# Mutating a nanobody against a bacterial ASCH domain-containing protein

The target is an ASCH domain-containing protein from bacteria.

Target sequence: MPLHKILLRSRPFNAIKNGTKTVEVRANKKVGRLDYAQVAEGDYMVFINQETGKSVKCLVERVTLYKDVKSLLLAEGVENTLSSGGDLEAGIKSIESITDYKKVIANKGVFAYRIKLIV

Starting nanobody, numbered sequentially along the chain: QVQLVESGGGLVQAGGSLRLSCAASGFTFSIELMAWYRQAPGKEREWVAAILPDNDETRYADSVKGRFTISRDNAKNTVYLQMNSLKPEDTAVYYCNVVTYRSWDEIETYWGQGTQVTVSA

Predicted starting complex, target first:
Amino acid sequence: MPLHKILLRSRPFNAIKNGTKTVEVRANKKVGRLDYAQVAEGDYMVFINQETGKSVKCLVERVTLYKDVKSLLLAEGVENTLSSGGDLEAGIKSIESITDYKKVIANKGVFAYRIKLIV
Amino acid sequence: QVQLVESGGGLVQAGGSLRLSCAASGFTFSIELMAWYRQAPGKEREWVAAILPDNDETRYADSVKGRFTISRDNAKNTVYLQMNSLKPEDTAVYYCNVVTYRSWDEIETYWGQGTQVTVSA
Repeated sequence: MPLHKILLRSRPFNAIKNGTKTVEVRANKKVGRLDYAQVAEGDYMVFINQETGKSVKCLVERVTLYKDVKSLLLAEGVENTLSSGGDLEAGIKSIESITDYKKVIANKGVFAYRIKLIV
Repeated sequence: QVQLVESGGGLVQAGGSLRLSCAASGFTFSIELMAWYRQAPGKEREWVAAILPDNDETRYADSVKGRFTISRDNAKNTVYLQMNSLKPEDTAVYYCNVVTYRSWDEIETYWGQGTQVTVSA
């Protein structure tokens, strides 16, 4: 099965490692050479802490494409998706503030990947 | 023998530009992550930027986003930091950092000796 390496900041990285973040969010776009539309159920994601180089490996259990961030967060849960805290509105703003995300999501949607940490 | 050699530091006026290079040699395992850190006098070393060689994904500290660009040259096994619109607060020793896997699940971290960047008002 394909293995996709993905950079994360320390806060979301630690949330995956401690089990509180079970859903990863990516706009339907290409980042570097990684096309997120090509990530499938059964693939692996290796998250690399961009500030330390440490990594964790996850199984992609489910891939869901949503039309917008609100739909994604209502279905997947803000606390399962975001490590920053806050309510639905704060979560929407956080995701849509990422460079290019608001425009890309409006045109092509946003993926939720349910992930299971592999020890 | 693993070696990381930084170059390109120097003295520059505020608003100016510098390009740092870090040549990596002697690695027997794939390089997993390449990064730049900096340390100003009296401060802790801080992360500046990283590049994932696997897919060329880049990340930046908020303080440098939009002004600095990390890149690499696979043929030369070299990582660069292009620093534009430099400010006095960017003054620091800049360190190259390379992470490799000793085995598929064990990391090794390597540091260069640093290059001084000084930005005058």

All structures and binding changes described here are computational predictions rather than measurements.

## E57F and I107P

The first candidate combines E57F in CDR2 with I107P in CDR3, and it ranks far lower than the starting nanobody. The binder's Glu57 originally lies against the target's Leu7 and Val31 and forms a salt bridge with its Arg26, while the binder's Ile107 rests on target Lys54. The mutant has no reliable bound pose. Phenylalanine cannot replace a carboxylate as a partner for arginine, which may matter, although the two mutations are not separated here. The starting sequence remains the working design.

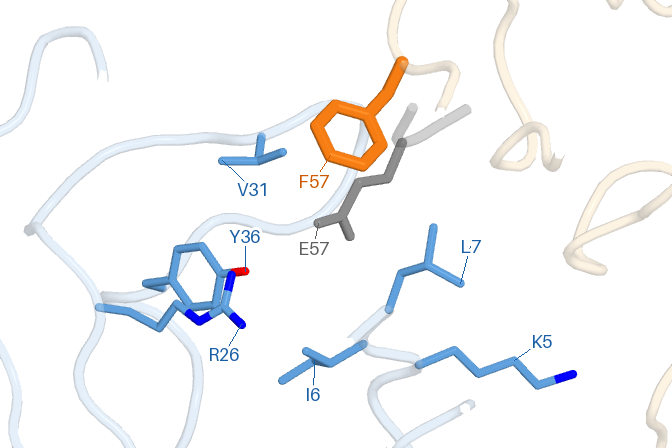
E57F near target Leu7, Arg26 and Val31, with the old side chain in gray, the new one in orange and target residues in blue. Each close-up shows one of several predicted models, with close polar atoms joined by dashes; the description keeps to bonds found in a majority of the models.

## N55S

N55S, in CDR2, is predicted to impair binding severely. The binder's Asn55 leans on target Arg33, and their backbones share a hydrogen bond. With serine, the model cannot place the nanobody confidently. A shorter side chain should still permit a backbone bond, so the contacts do not account for so large a loss. The mutation is set aside.

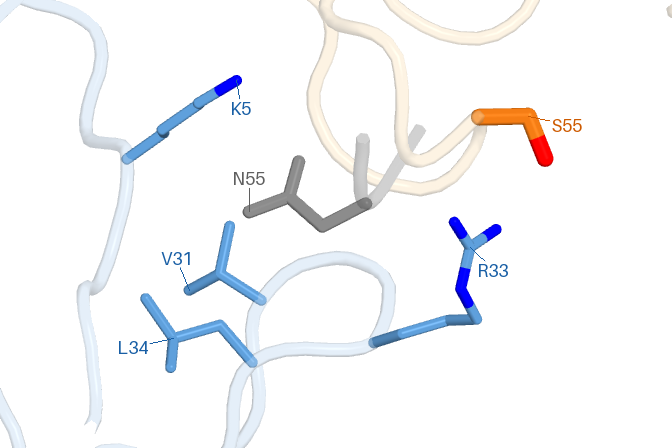
N55S, overlaid on the earlier design's pose, near target Lys5, Val31, Arg33 and Leu34.

## F29S and L33Y

The CDR1 pair F29S and L33Y is favored by the calculation and becomes the working design. Binder position 29 has no lasting target contact with either side chain. At position 33, leucine packs only against target Gln50, whereas tyrosine hydrogen-bonds to the Gln50 backbone and spreads across Gln50, Thr52 and Gly53. A flat ring with a polar tip seems well suited to this loop, though a contribution from F29S cannot be excluded.

Elsewhere, the binder's Leu52 reaches target Ile6 and its Trp104 reaches target Lys57. Its Val99 eases away from target Gly53, and its Arg59 comes near the similarly charged target Arg9.

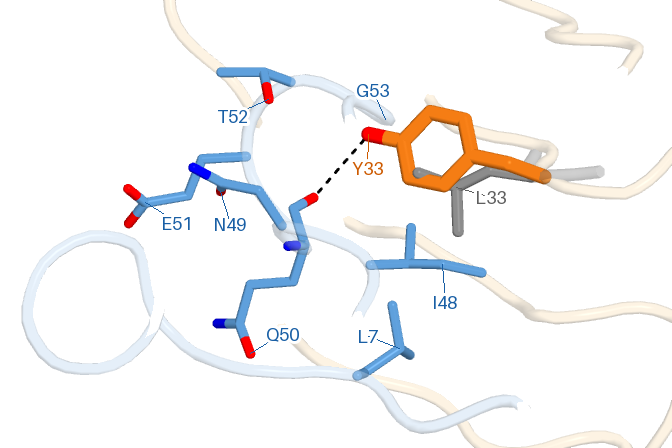
L33Y beside target Ile48, Gln50, Thr52 and Gly53.

## E32D

Shortening a CDR1 acid with E32D is predicted to improve binding, and the mutation is kept. Both glutamate and aspartate form a salt bridge with target Lys5. Aspartate has one fewer rotatable bond and may hold the pairing at a smaller cost in flexibility. The binder's Arg59 also no longer sits close to target Arg9, so the gain need not be entirely local.

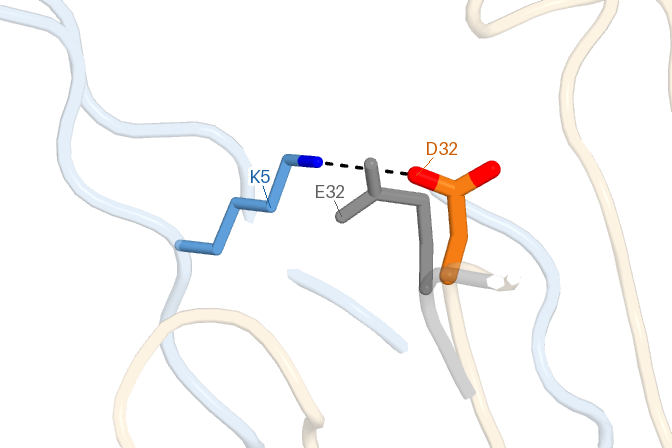
E32D beside target Lys5.

## N55D and D56E

With N55D and D56E together in CDR2, the candidate is far inferior by the score and is discarded. In the working design, the binder's Asn55 hydrogen-bonds to the backbones of target Lys5 and Arg33, and its Asp56 forms a salt bridge with Arg33. The new Asp55 only grazes Lys5, Gly32 and Arg33, while Glu56 finds no stable partner.

The loosening extends along the binder's loop: Leu52 leaves target Ile6, Pro53 loses its bond to target Arg33, and Asp54 stops packing on target Lys5. Adding negative charge near basic residues apparently cannot make up for a disturbed fit.

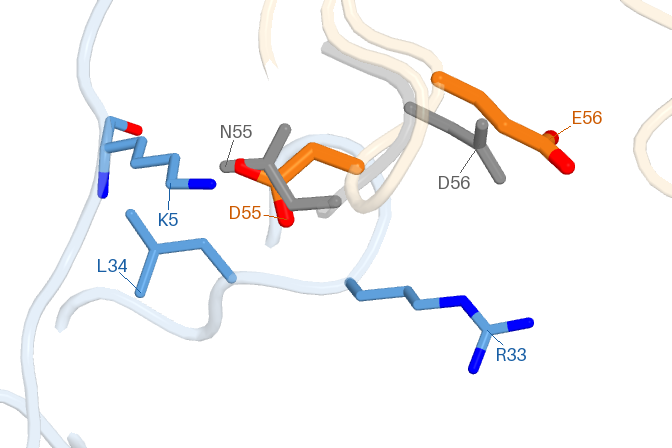
N55D and D56E near target Lys5, Arg33 and Leu34.

## D32N

D32N ranks lower than the working design, so aspartate stays. Asparagine is nearly the same size but neutral, and the salt bridge to target Lys5 becomes an ordinary hydrogen bond. The binder's Tyr33 gains contact with target Leu7, while its Tyr101 loses packing against target Ile48 and Ser55. Taken with E32D, this suggests that position 32 benefits from both a negative charge and a short side chain.

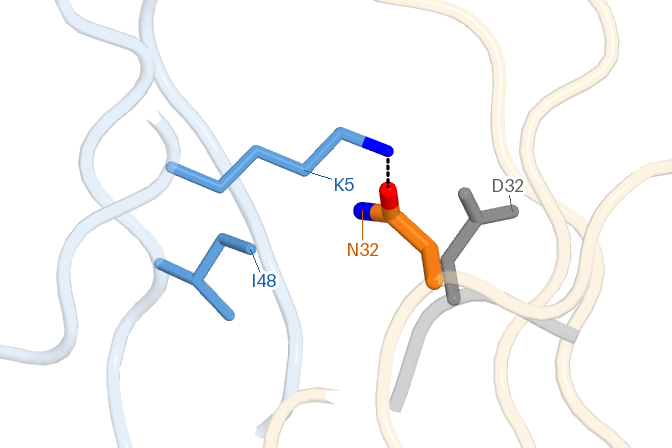
D32N near target Lys5 and Ile48.

## Y33I and V99Q

The calculation strongly disfavors Y33I in CDR1 combined with V99Q in CDR3. The binder's Tyr33 bonds to and covers part of the target's Gln50–Gly53 loop, which its Val99 only brushes at Thr52 and Gly53. No dependable complex emerges for the mutant. Isoleucine lacks tyrosine's reach and hydroxyl, and glutamine brings a longer polar group to the same loop. Either could be responsible, and neither is retained.

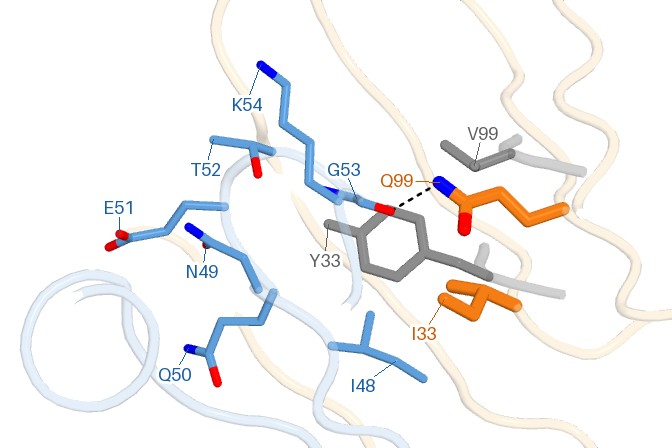
Y33I and V99Q beside the target segment from Ile48 to Lys54.

## N55S and I107P

N55S in CDR2 and I107P in CDR3 now return as a pair. The candidate ranks higher and becomes the working design. The binder's Ser55 keeps the backbone hydrogen bond with target Arg33 but gives up asparagine's packing on that residue and its bond to target Lys5. Binder Ile107 by now makes only glancing contact with target Lys54, and proline makes no consistent contact.

These losses do not explain the gain. Proline might stiffen CDR3, but neither mutation is tested alone in this background. Both appeared earlier in much poorer candidates, a reminder that a mutation's predicted effect can depend on the surrounding sequence.

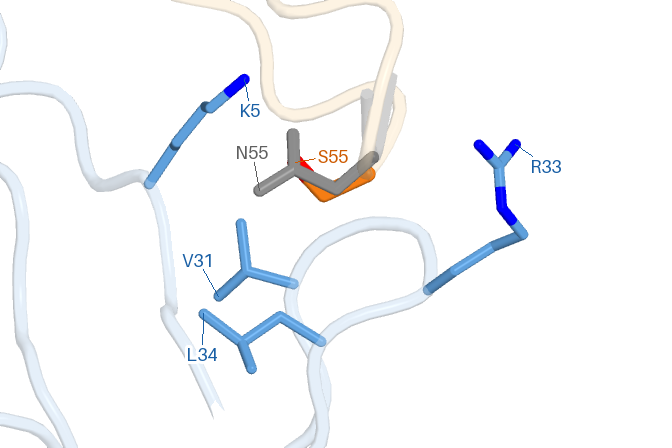
N55S near target Lys5, Val31, Arg33 and Leu34.

## V99I

V99I, in CDR3, leaves predicted binding essentially unchanged. The extra carbon turns a marginal touch on target Gly53 into packing, but this small added contact appears to be worth little. The working design keeps valine.

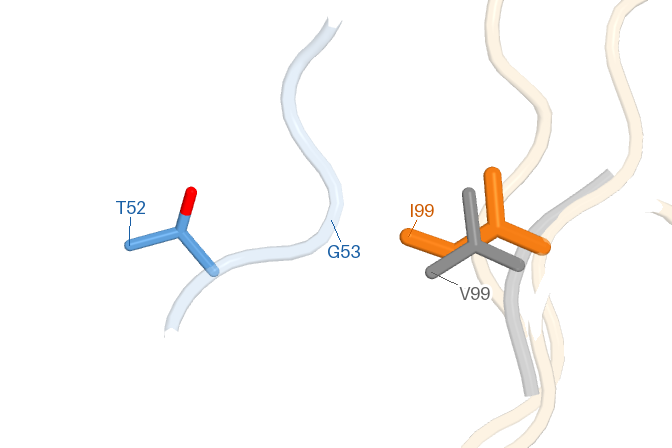
V99I beside target Thr52 and Gly53.

## Y33P

Placing proline in CDR1 with Y33P is predicted to impair binding sharply. At this stage the binder's Tyr33 packs against target Leu7, Ile48, Gln50 and Gly53 and bonds to the Gln50 backbone. The proline variant yields no trustworthy pose and is dropped. Proline has neither the length nor a hydrogen-bond donor to reproduce these interactions, and it may also distort the backbone next to the binder's Asp32.

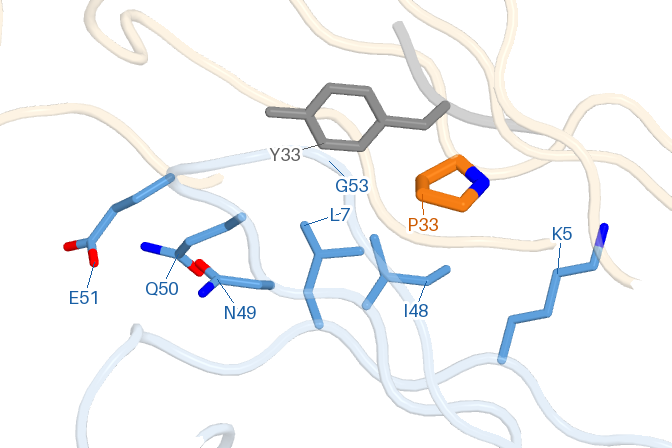
Y33P near target Lys5, Leu7, Ile48, Gln50 and Gly53.

## Y101F

The CDR3 mutation Y101F is inferior by the score. Phenylalanine preserves the ring's packing on target Ile48 and Ser55, but the hydrogen bond to the backbone of target Gly53 disappears. Because the side chains differ only by a hydroxyl, that bond is the likely source of tyrosine's advantage. Tyrosine is retained.

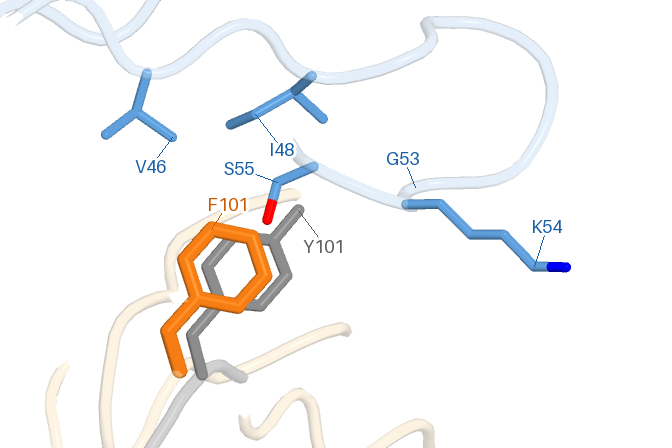
Y101F near target Val46, Ile48, Gly53 and Ser55.

## R59S

R59S, in CDR2, is superior by the score and is carried forward. The binder's Arg59 looks well connected, packing on target Leu7 and Gln50 and hydrogen-bonding to both, in the case of Leu7 through the target backbone. However, it also holds a positive charge close to target Arg26. Serine keeps only the packing on Gln50. Relief of the repulsion plausibly outweighs the lost contacts, especially as Arg26 is the salt-bridge partner of the binder's Glu57.

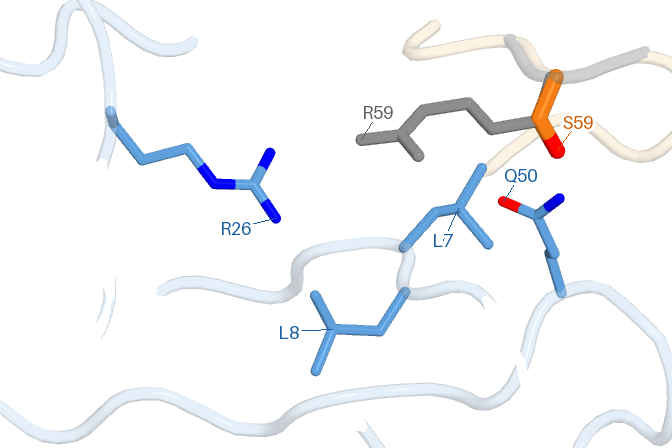
R59S near target Leu7, Leu8, Arg26 and Gln50.

## L52M and S55A

A candidate carrying L52M and S55A, both in CDR2, ranks far lower and is not pursued. The binder's Leu52 nestles against target Lys5, Ile6, Leu7 and Ile48, and its Ser55 pairs backbone to backbone with target Arg33. The mutant's placement on the target is uncertain. Flexible methionine may fill the hydrophobic site less snugly than branched leucine, or alanine may change the loop's preferred shape; the pair does not reveal which.

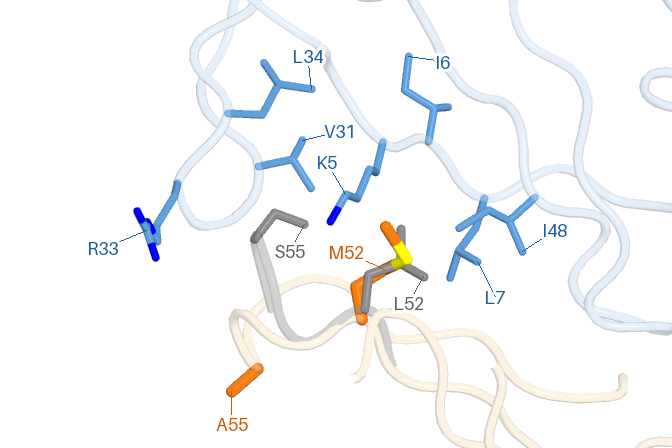
L52M and S55A near target Lys5, Ile6, Leu7, Arg33 and Ile48.

## P53L

The calculation disfavors P53L in CDR2, and proline stays. The backbone at this binder position hydrogen-bonds to target Arg33 with either residue. The losses lie elsewhere: the binder's Glu57 gives up its salt bridge to target Arg26, and its Trp104 leaves target Lys57. Proline probably helps indirectly, by restraining the loop in a shape that positions other residues.

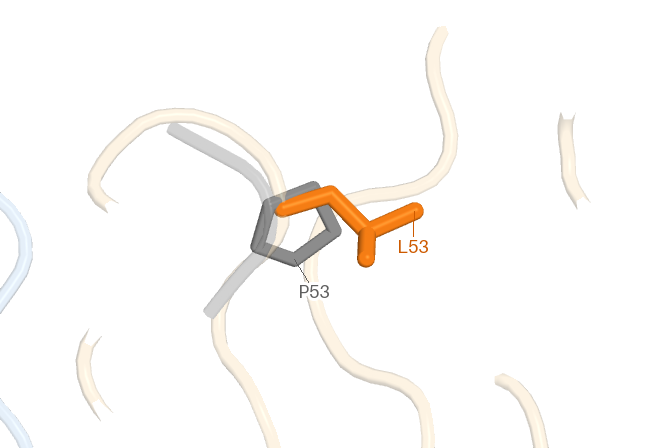
Close-up of P53L, with no target residue near enough to be drawn.

## Y33R

Y33R, in CDR1, ranks about level with the working design, which keeps tyrosine. Arginine preserves the hydrogen bond to the backbone of target Gln50 and the contact with Gly53, while losing the packing on Leu7, Ile48 and Gln50. An aromatic ring therefore seems dispensable. What the two residues share is a long side chain able to donate a hydrogen bond to the target loop.

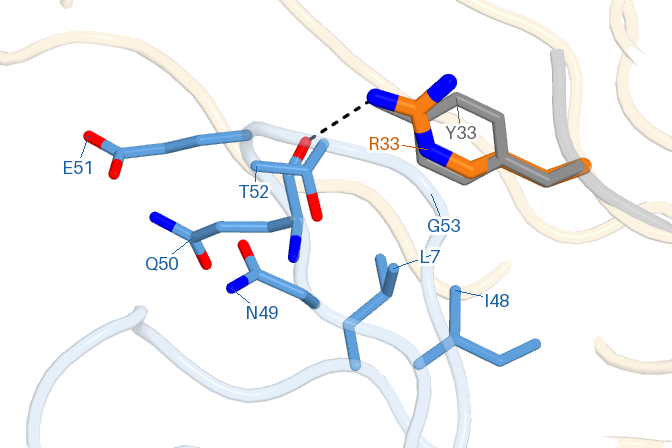
Y33R near target Leu7, Ile48, Gln50 and Gly53.

## Y33D and E57Q

Y33D in CDR1 together with E57Q in CDR2 is predicted to impair binding greatly, and both are left behind. Besides replacing the binder's Tyr33, the pair alters Glu57, which bonds to the backbone of target Leu7, packs on Leu7 and Val31, and forms a salt bridge with Arg26. The model settles on no convincing pose. Aspartate is short and cannot ordinarily donate a bond to target Gln50, while glutamine lacks the charge to pair with Arg26. Either loss could contribute.

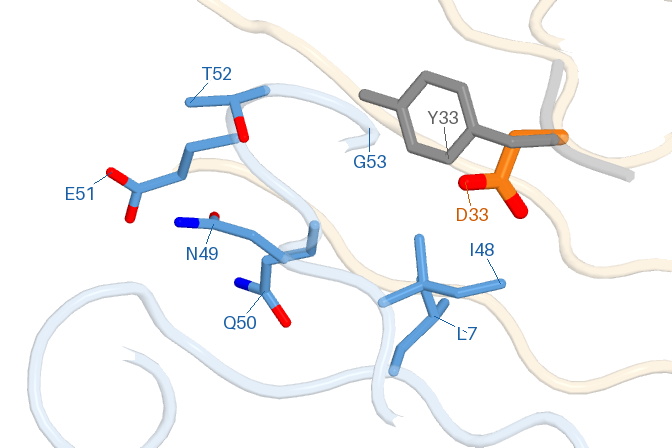
Y33D, overlaid on the earlier design's pose, near target Leu7, Ile48, Gln50 and Gly53.

## A50I

A50I, in CDR2, is heavily disfavored by the calculation, so alanine remains. The binder's Ala50 lies just at the edge of contact with target Leu7 and Gln50, and the isoleucine variant cannot be positioned with confidence. What looks like a gap to fill may be too tight for a branched side chain.

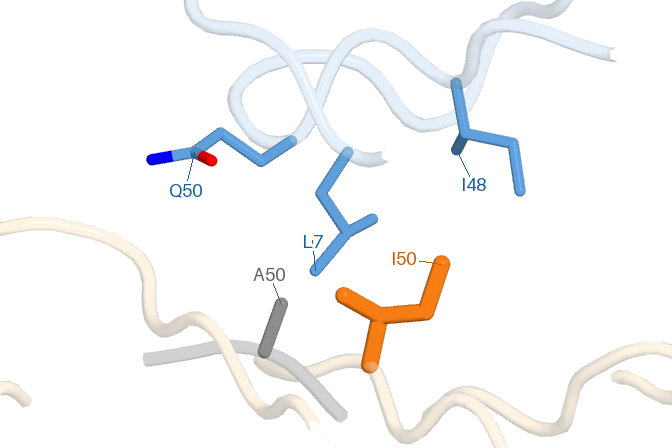
A50I near target Leu7, Ile48 and Gln50.

## What this target wants from a binder

The best design carries F29S, E32D, L33Y, N55S, R59S and I107P. It ranks far higher than the starting nanobody, and its interface is predicted with confidence.

Final sequence: QVQLVESGGGLVQAGGSLRLSCAASGFTSSIDYMAWYRQAPGKEREWVAAILPDSDETSYADSVKGRFTISRDNAKNTVYLQMNSLKPEDTAVYYCNVVTYRSWDEPETYWGQGTQVTVSA

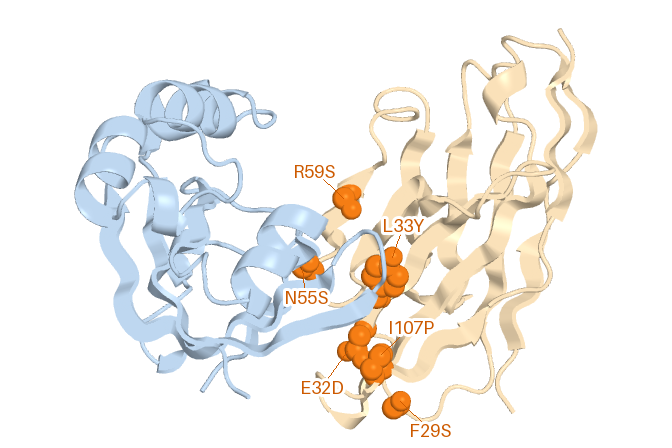
The whole final complex, with the target in pale blue, the binder in pale orange and side chains that differ from the start as orange spheres.

The predictions favor acidic side chains placed precisely against the target's basic residues. Binder Asp32 and Asp54 pair with target Lys5, Asp56 with Arg33, Glu57 with Arg26, and Asp62 with Arg9. The evidence is clearest at position 32, where aspartate outranks both glutamate and asparagine. At position 59, near target Arg26, serine is preferred to arginine despite making fewer contacts.

The target's hydrophobic Leu7 and Ile48 are covered by the binder's Leu52 and Tyr33, with Tyr101 also on Ile48 and Trp104 lying against target Leu3, Lys5, Val46 and Lys57. The target's Gln50–Gly53 loop offers backbone hydrogen bonds, and the calculation favors side chains that reach them: tyrosine or arginine at binder position 33 and tyrosine at 101. The framework's Tyr37 and Trp47 bond to the same loop, though neither is varied here.

The predictions also favor preserving the shape of CDR2, with a small residue at 50, proline at 53 and the backbone bond from 55 to target Arg33. They argue against bulk at 50, proline at 33, and removal of the charge at 32 or the hydroxyl at 101. Replacing Leu52, Asp56 or Glu57 also looks risky, although that evidence comes only from paired mutations.